The site on this bacterial chemoreceptor zinc-binding domain-containing protein poses a problem of mixed chemistry. Its largely helical surface places leucines and a tyrosine among many acidic and basic side chains, so a binder has to cover nonpolar patches while accommodating both kinds of charge. All structures and binding changes here were computed by a model that judges predicted interfaces, and none was measured.

Target sequence: MDKVKTLESIQNARRAHEAQMTKIKAAIDGEKVDNPTAVAKTKCAFGQWLYDDENHLRDILGSLFYDNMEVLHARWHSEYLRVFEIFFKDQKKGFLSKILGSSKISEMELDRAKLYYSELQATTQELLKALGSSERRIGALPESKFY

Starting nanobody: DVQLVESGGGLVQAGGSLRLSCAASGFTFSRSYMYWGRQAPGKGREWVSGIAGDRGATAYASSVKGRFTISRDNAKNTLYLQMNNLKPEDTALYYCVKEGEPDPNADEPERLPFYWGQGTQVTVSS

Co-folded model of the target and the binder:
Amino acid sequence: MDKVKTLESIQNARRAHEAQMTKIKAAIDGEKVDNPTAVAKTKCAFGQWLYDDENHLRDILGSLFYDNMEVLHARWHSEYLRVFEIFFKDQKKGFLSKILGSSKISEMELDRAKLYYSELQATTQELLKALGSSERRIGALPESKFY
Amino acid sequence: DVQLVESGGGLVQAGGSLRLSCAASGFTFSRSYMYWGRQAPGKGREWVSGIAGDRGATAYASSVKGRFTISRDNAKNTLYLQMNNLKPEDTALYYCVKEGEPDPNADEPERLPFYWGQGTQVTVSS
């Protein structure tokens, strides 16, 4: 993975997480939203790149920067799942469709969604900061560091 | 085993105050989303307030905002609800509620379970 492609992957991660936060805000405001990001941390585009051992990213970036990004990314997805359950989960189980009744989001669910969104916003800001720190670290590394 | 034991309910005059406590055990309290719910006679369960685990963000139902304050003491594994300026419509059985934890590695999202305590009665007289 060369230096330019590594930097592009980090920049794409920033844009993707920002875009998903915009979609969540729109959903809270009652707008219909399509194409949410994958719930599993390994299935989103950034996760597929971050966890691909062929990138040697942890060796290139160093454990301090890599592990900080990884921990925050995993935390982001665990918090995102709570939001996903309210707004983006389709009728996968008959039990849930029976409970929801083809349904509108209740006042209680919306209030919980706002609580989840507040935590996810905070984690997103930490993740964006970690992405920025890693971007600056990579920019300072010589091209010879990259495989 | 999740255990949630509420206390601090009682009879109080309108305009008065009460502080509810919930002793929690059987899970990592400091990381859990916790809530207060209530059920008035003849009505369904209603959420009152919630508090996030790690950063402690809080949220309130509109009917109690500005009057009730949720808090937690992670060293004592205890959730609190400070209720001020109580009204007769606040009369209810109040429940401590724990949210289950999501798995970020799950291929498919699972519905998060909720664990409810037995409740503590609050009665507000006019």

Numbering runs sequentially along each chain, not by an antibody scheme. Mutations were always in the nanobody and were made on the parent, the top-ranked design at the time.

## Trial 1: D54H/E110P

D54H/E110P ranked better and became the parent. In CDR2, D54 had formed a salt bridge with target R75, whereas histidine only grazed R75 and E119. CDR3 position 110 stayed peripheral, while binder R55 gained a backbone hydrogen bond to target E119. Removing an acid near E119 or stiffening CDR3 with proline may have helped, but the two were not separated.

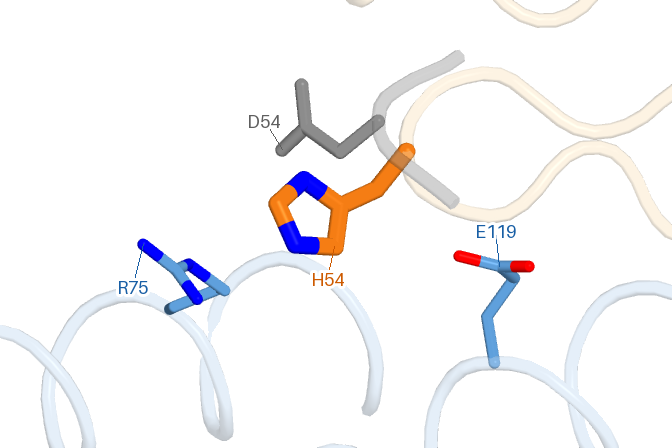
D54H beside target R75 and E119, with the old side chain gray, the new one orange and target residues blue. Here and below, any dashes link polar atoms that lie close in one sampled model; some don't hold up in repeat predictions, and the text doesn't count them.

## Trial 2: R111S/L112F

R111S/L112F weakened predicted binding. In CDR3, serine gave up a faint contact with target K89. Phenylalanine reached target R82 as well as L81, but lacked leucine's backbone hydrogen bond to E85. Binder P109 also lost its bond to target K89, suggesting a less well seated loop.

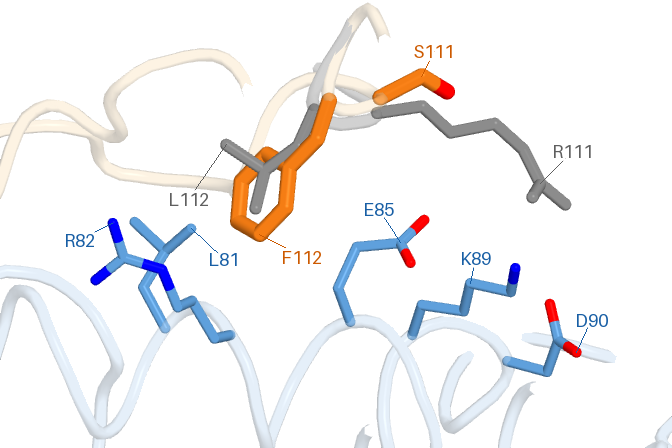
R111S/L112F near target L81, R82, E85 and K89.

## Trial 3: Y35F/H54S

The design with Y35F/H54S ranked worse. In CDR1, phenylalanine still lay against target R112 and L115, but had no hydroxyl to bond with Y116. S54 gained a hydrogen bond to target E119, while binder L112 lost its hold on target L81 and E85. The missing hydroxyl was a plausible cost, though not an isolated one.

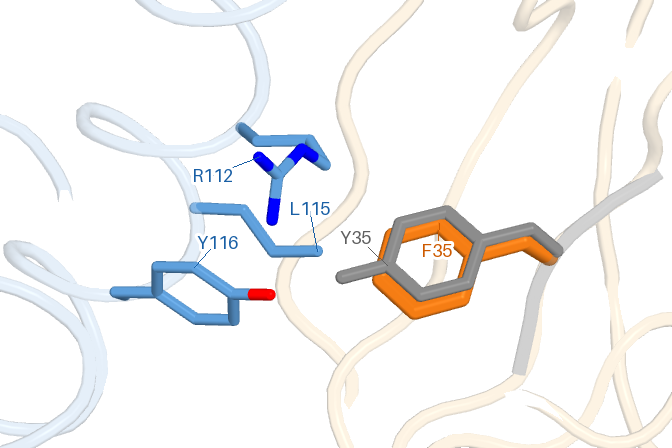
Y35F with target R112, L115 and Y116.

## Trial 4: Y33K/H54A

Y33K/H54A was predicted to be severely damaging. The CDR1 ring of Y33 had rested against target R82, L115, Y116 and E119, while H54 made only light contact. The mutant could not be placed reliably, so its contacts were unknown. A flexible, charged lysine would probably replace that broad ring poorly.

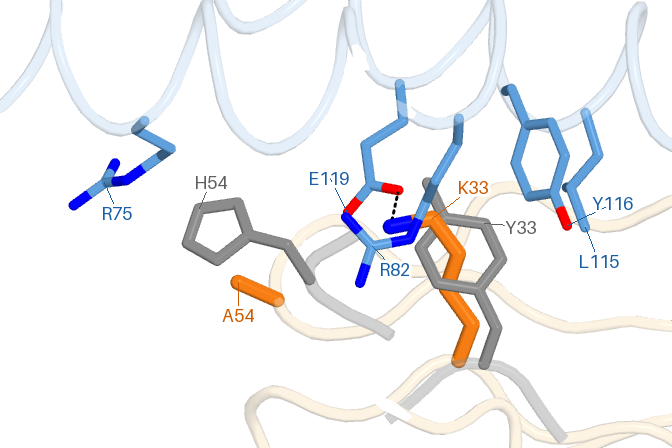
Y33K/H54A and target R75, R82, L115, Y116 and E119.

## Trial 5: H54K/T58F

With H54K/T58F, predicted binding was much weaker. K54 found no lasting partner. In CDR2, T58 had only brushed target L115, whereas phenylalanine pressed against R112 and L115. The nanobody shifted, parting binder Y33 from target R82 and framework W47 from target D111. The new bulk may have displaced more useful contacts than it added.

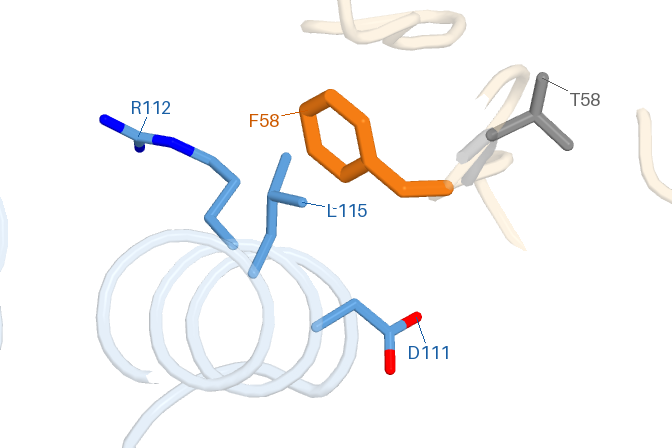
T58F near target D111, R112 and L115, with the old binder superimposed on the new pose.

## Trial 6: G56N/L112H

G56N/L112H ranked below the parent. Like glycine, N56 in CDR2 hardly met target E119. H112 lost leucine's contact with target L81 and its backbone bond to E85, merely skimming Y116. A polar ring was probably a poor partner for L81, although losing glycine's flexibility could also have mattered.

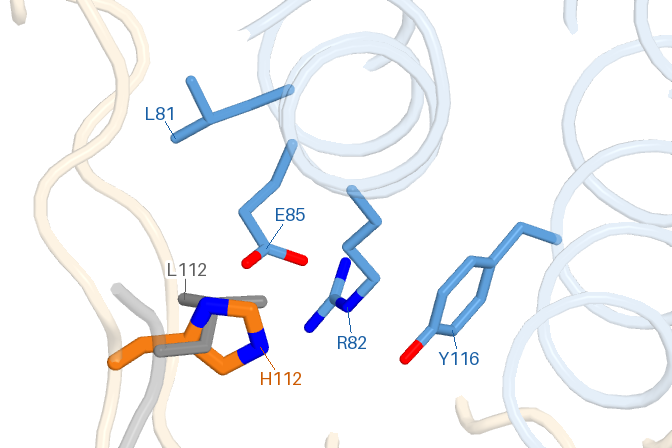
L112H among target L81, R82, E85 and Y116.

## Trial 7: Y33S/A52G

Predicted binding fell sharply with Y33S/A52G. Y33 and its CDR2 neighbor A52 had together covered target L115 and E119, which serine and glycine scarcely reached. The tyrosine's contacts with target R82 and Y116 vanished too. Shrinking both side chains likely left the middle of the interface underfilled.

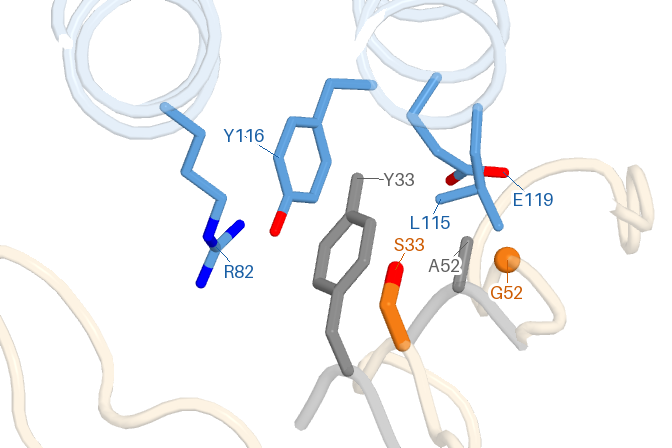
Y33S/A52G facing target R82, L115, Y116 and E119.

## Trial 8: A57D/G100S

A57D/G100S ranked worse. In CDR2, aspartate turned alanine's glancing contact with target S118 into a hydrogen bond, but binder R55 lost its salt bridge to target E119 and its bond to T123. CDR3 position 100 remained marginal to target R82. An added acid beside E119 may have unsettled CDR2.

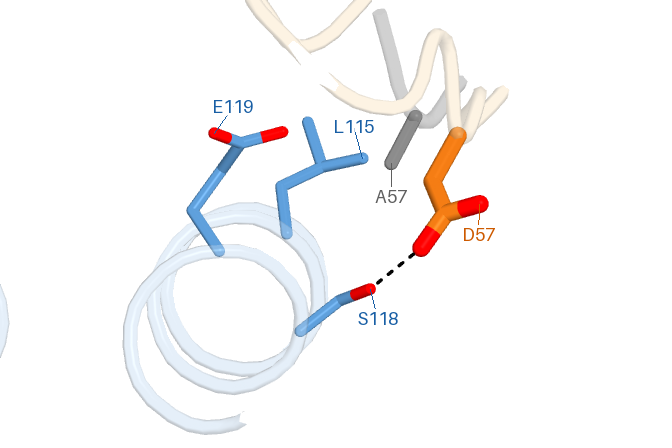
A57D next to target L115, S118 and E119.

## Trial 9: R55D/A57S

R55D/A57S was predicted to be highly damaging. In CDR2, R55 had formed salt bridges with target E119 and E126. Aspartate lost these and put a negative charge near E119. Both new residues hydrogen-bonded to target S118, which apparently could not offset the charge reversal.

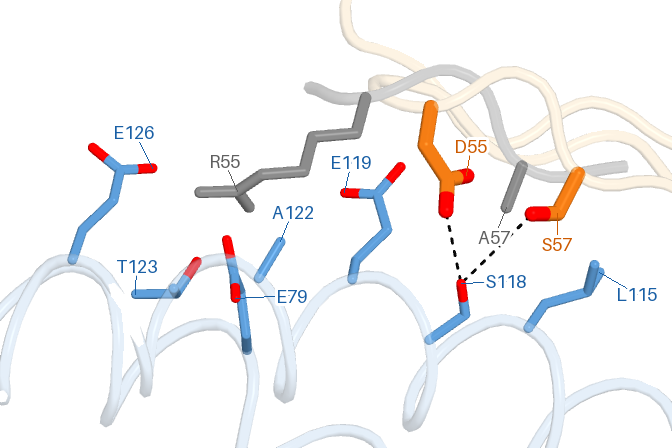
R55D/A57S with nearby target residues, including S118, E119 and E126.

## Trial 10: R55K/A106W

Predicted binding was stronger with R55K/A106W, and this design became the parent. Lysine kept the salt bridge to target E126, lost the one to E119, and ended arginine's close approach to the like-charged R75. In CDR3, A106 had lightly touched target V39 and A40, whereas tryptophan lay against L81. Reduced repulsion and added nonpolar cover could each have contributed.

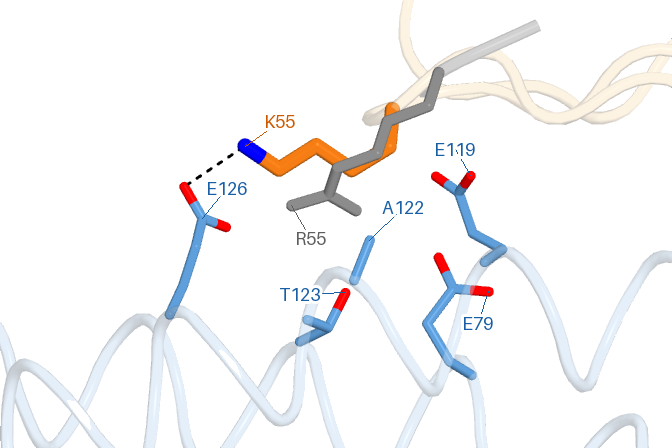
R55K near target E119, A122, T123 and E126.

## Trial 11: A57R/D107E

A57R/D107E was predicted to be advantageous and was carried forward. R57 retained alanine's contacts with target S118 and E119 and added hydrogen bonds to S118, including its backbone. In CDR3, the longer E107 turned a simple contact with target K43 into a salt bridge and also reached A40. Both charges suited their surroundings, so neither mutation could take sole credit.

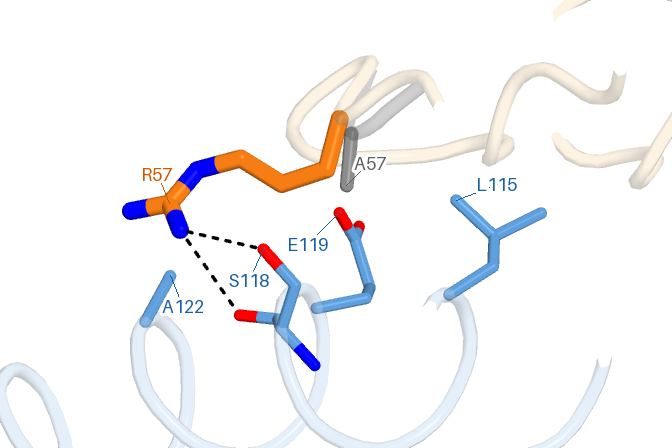
A57R alongside target L115, S118, E119 and A122.

## Trial 12: G56A/L112I

G56A/L112I ranked far worse. Position 56 remained barely in reach of target E119, but binder R57 lost its backbone bond to that residue. I112 kept target L81 and added contacts with R82 and E85, including a backbone hydrogen bond. These changes did not readily explain so large a drop.

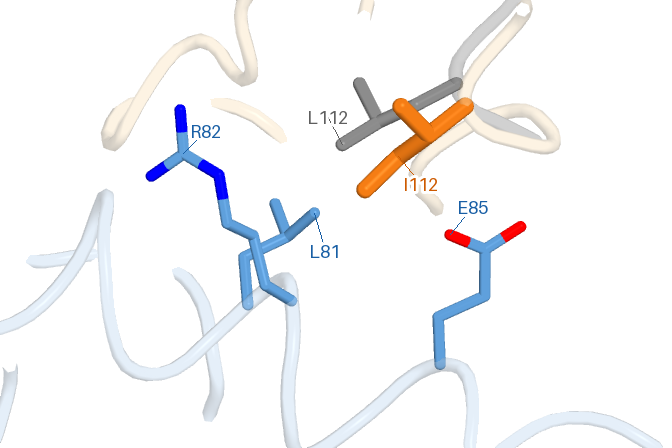
L112I against target L81, R82 and E85.

## Trial 13: P109A/L112I

P109A/L112I gave weaker predicted binding. In CDR3, P109 had nestled against target V39 and L81, with a backbone bond to K89, and alanine maintained none of this. I112 moved from target L81 to R82 and E85, and binder E101 lost its salt bridge with R82. Uncovering L81 was a possible cause.

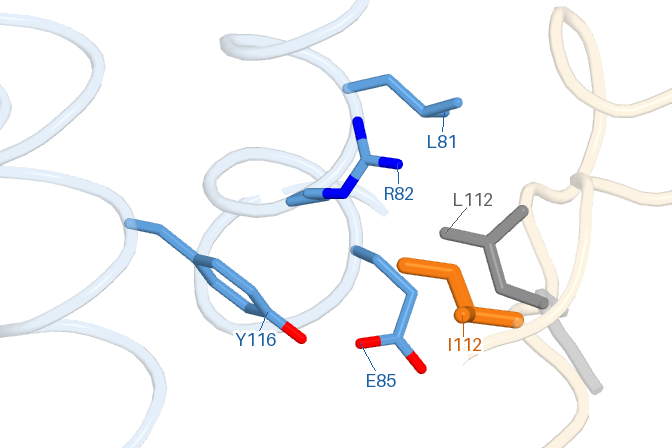
L112I near target L81, R82, E85 and Y116.

## Trial 14: I51V/R111K

I51V/R111K was predicted to be tolerated, but brought no gain, so the parent stayed. CDR2 position 51 only skirted target L115 with either side chain. K111 still touched target E85 without arginine's salt bridge, suggesting that this bridge was dispensable.

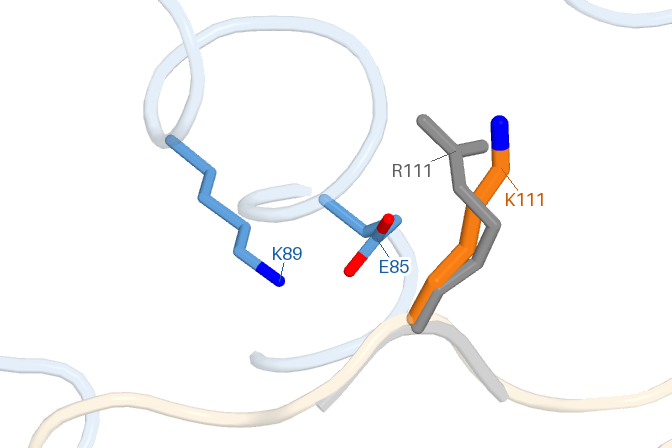
R111K with target E85 and K89.

## Trial 15: G56A/E108Y

G56A/E108Y ranked about level with the parent and was not kept. A56 gained a backbone hydrogen bond to target E119. In CDR3, E108 had no stable partner, and tyrosine merely brushed target K92. Since G56A was accommodated here, L112I, alone or in combination with it, became the likelier cause of the loss in trial 12.

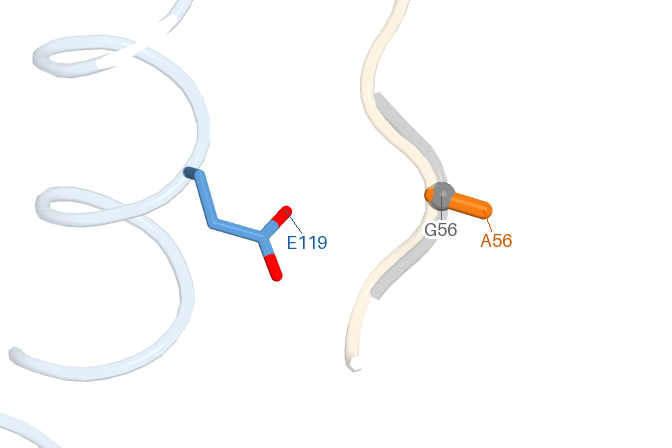
G56A beside target E119.

## Trial 16: I51V/E108Y

I51V/E108Y left predicted binding essentially unchanged, and the parent was retained. V51 stayed at the fringe of target L115, and Y108 held no consistent contact. Binder E107 slipped off target A40 at no evident cost. Both mutated positions seemed to contribute little.

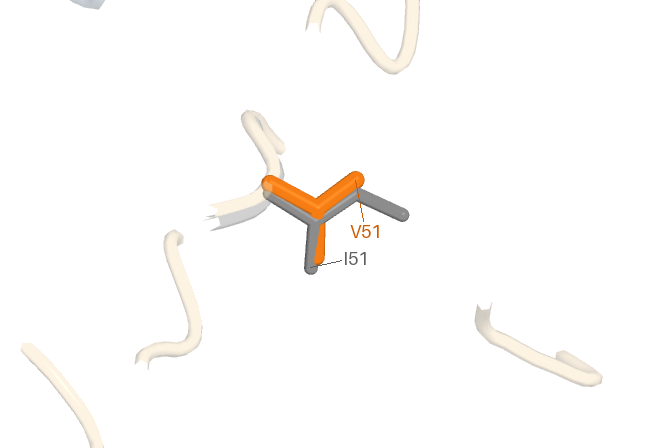
I51V, with no target residue close enough to draw.

## Trial 17: Y33R/G53Q

Y33R/G53Q ranked far below the parent. Arginine replaced the ring lying against target R82, L115, Y116 and E119, and glutamine replaced a CDR2 glycine at the edge of E119. No trustworthy bound arrangement emerged. Every replacement of Y33 had accompanied a large loss, which implicated the tyrosine, although it was never mutated alone.

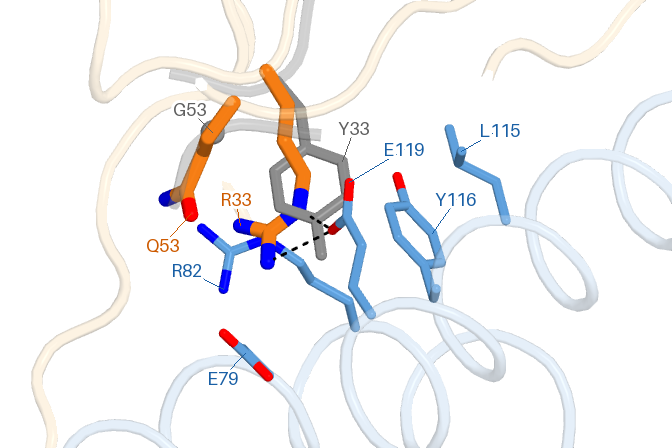
Y33R/G53Q and target E79, R82, L115, Y116 and E119.

## The final design

The best design came from trial 11 and carried D54H/R55K/A57R/A106W/D107E/E110P. It ranked far better than the start, with a confidently predicted interface in which H54 now hydrogen-bonded to target R75.

Final nanobody: DVQLVESGGGLVQAGGSLRLSCAASGFTFSRSYMYWGRQAPGKGREWVSGIAGHKGRTAYASSVKGRFTISRDNAKNTLYLQMNNLKPEDTALYYCVKEGEPDPNWEEPPRLPFYWGQGTQVTVSS

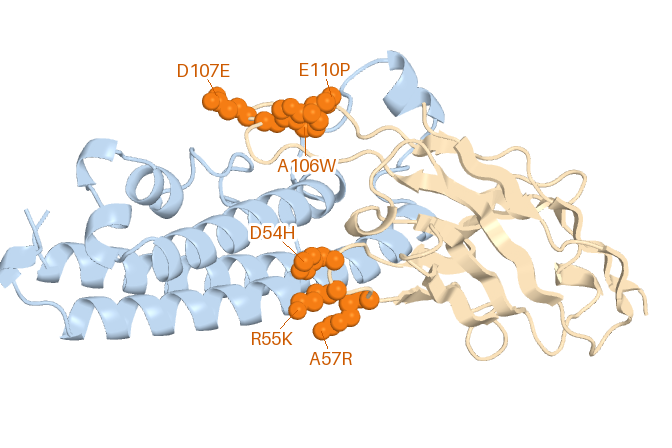
The final complex, with the target pale blue, the binder pale orange and side chains that differ from the start as orange spheres.

## What the target wants

At the center, the predictions favored an aromatic binder Y33 over target R82, L115, Y116 and E119, with A52 beside it and the hydroxyl of Y35 bonded to target Y116. Framework W47 against target M108, and the binder acids E99 and E101 against target R82, supported this core but were never varied.

In CDR2, they favored histidine at 54, a positive side chain at 55 toward target E126, and arginine at 57 by target S118 and E119. In CDR3, the preferred designs surrounded target L81 with the nonpolar P102, W106, P109 and L112, and paired E107 with target K43. Positions 51 and 108 accepted the changes tried, as did 111 when it stayed positive.

The predictions argued against replacing Y33 or L112, placing acids at 55 or 57, and adding bulk at 58. Because mutations came in pairs, these preferences remained inferences, and extra contacts alone did not ensure a better rank.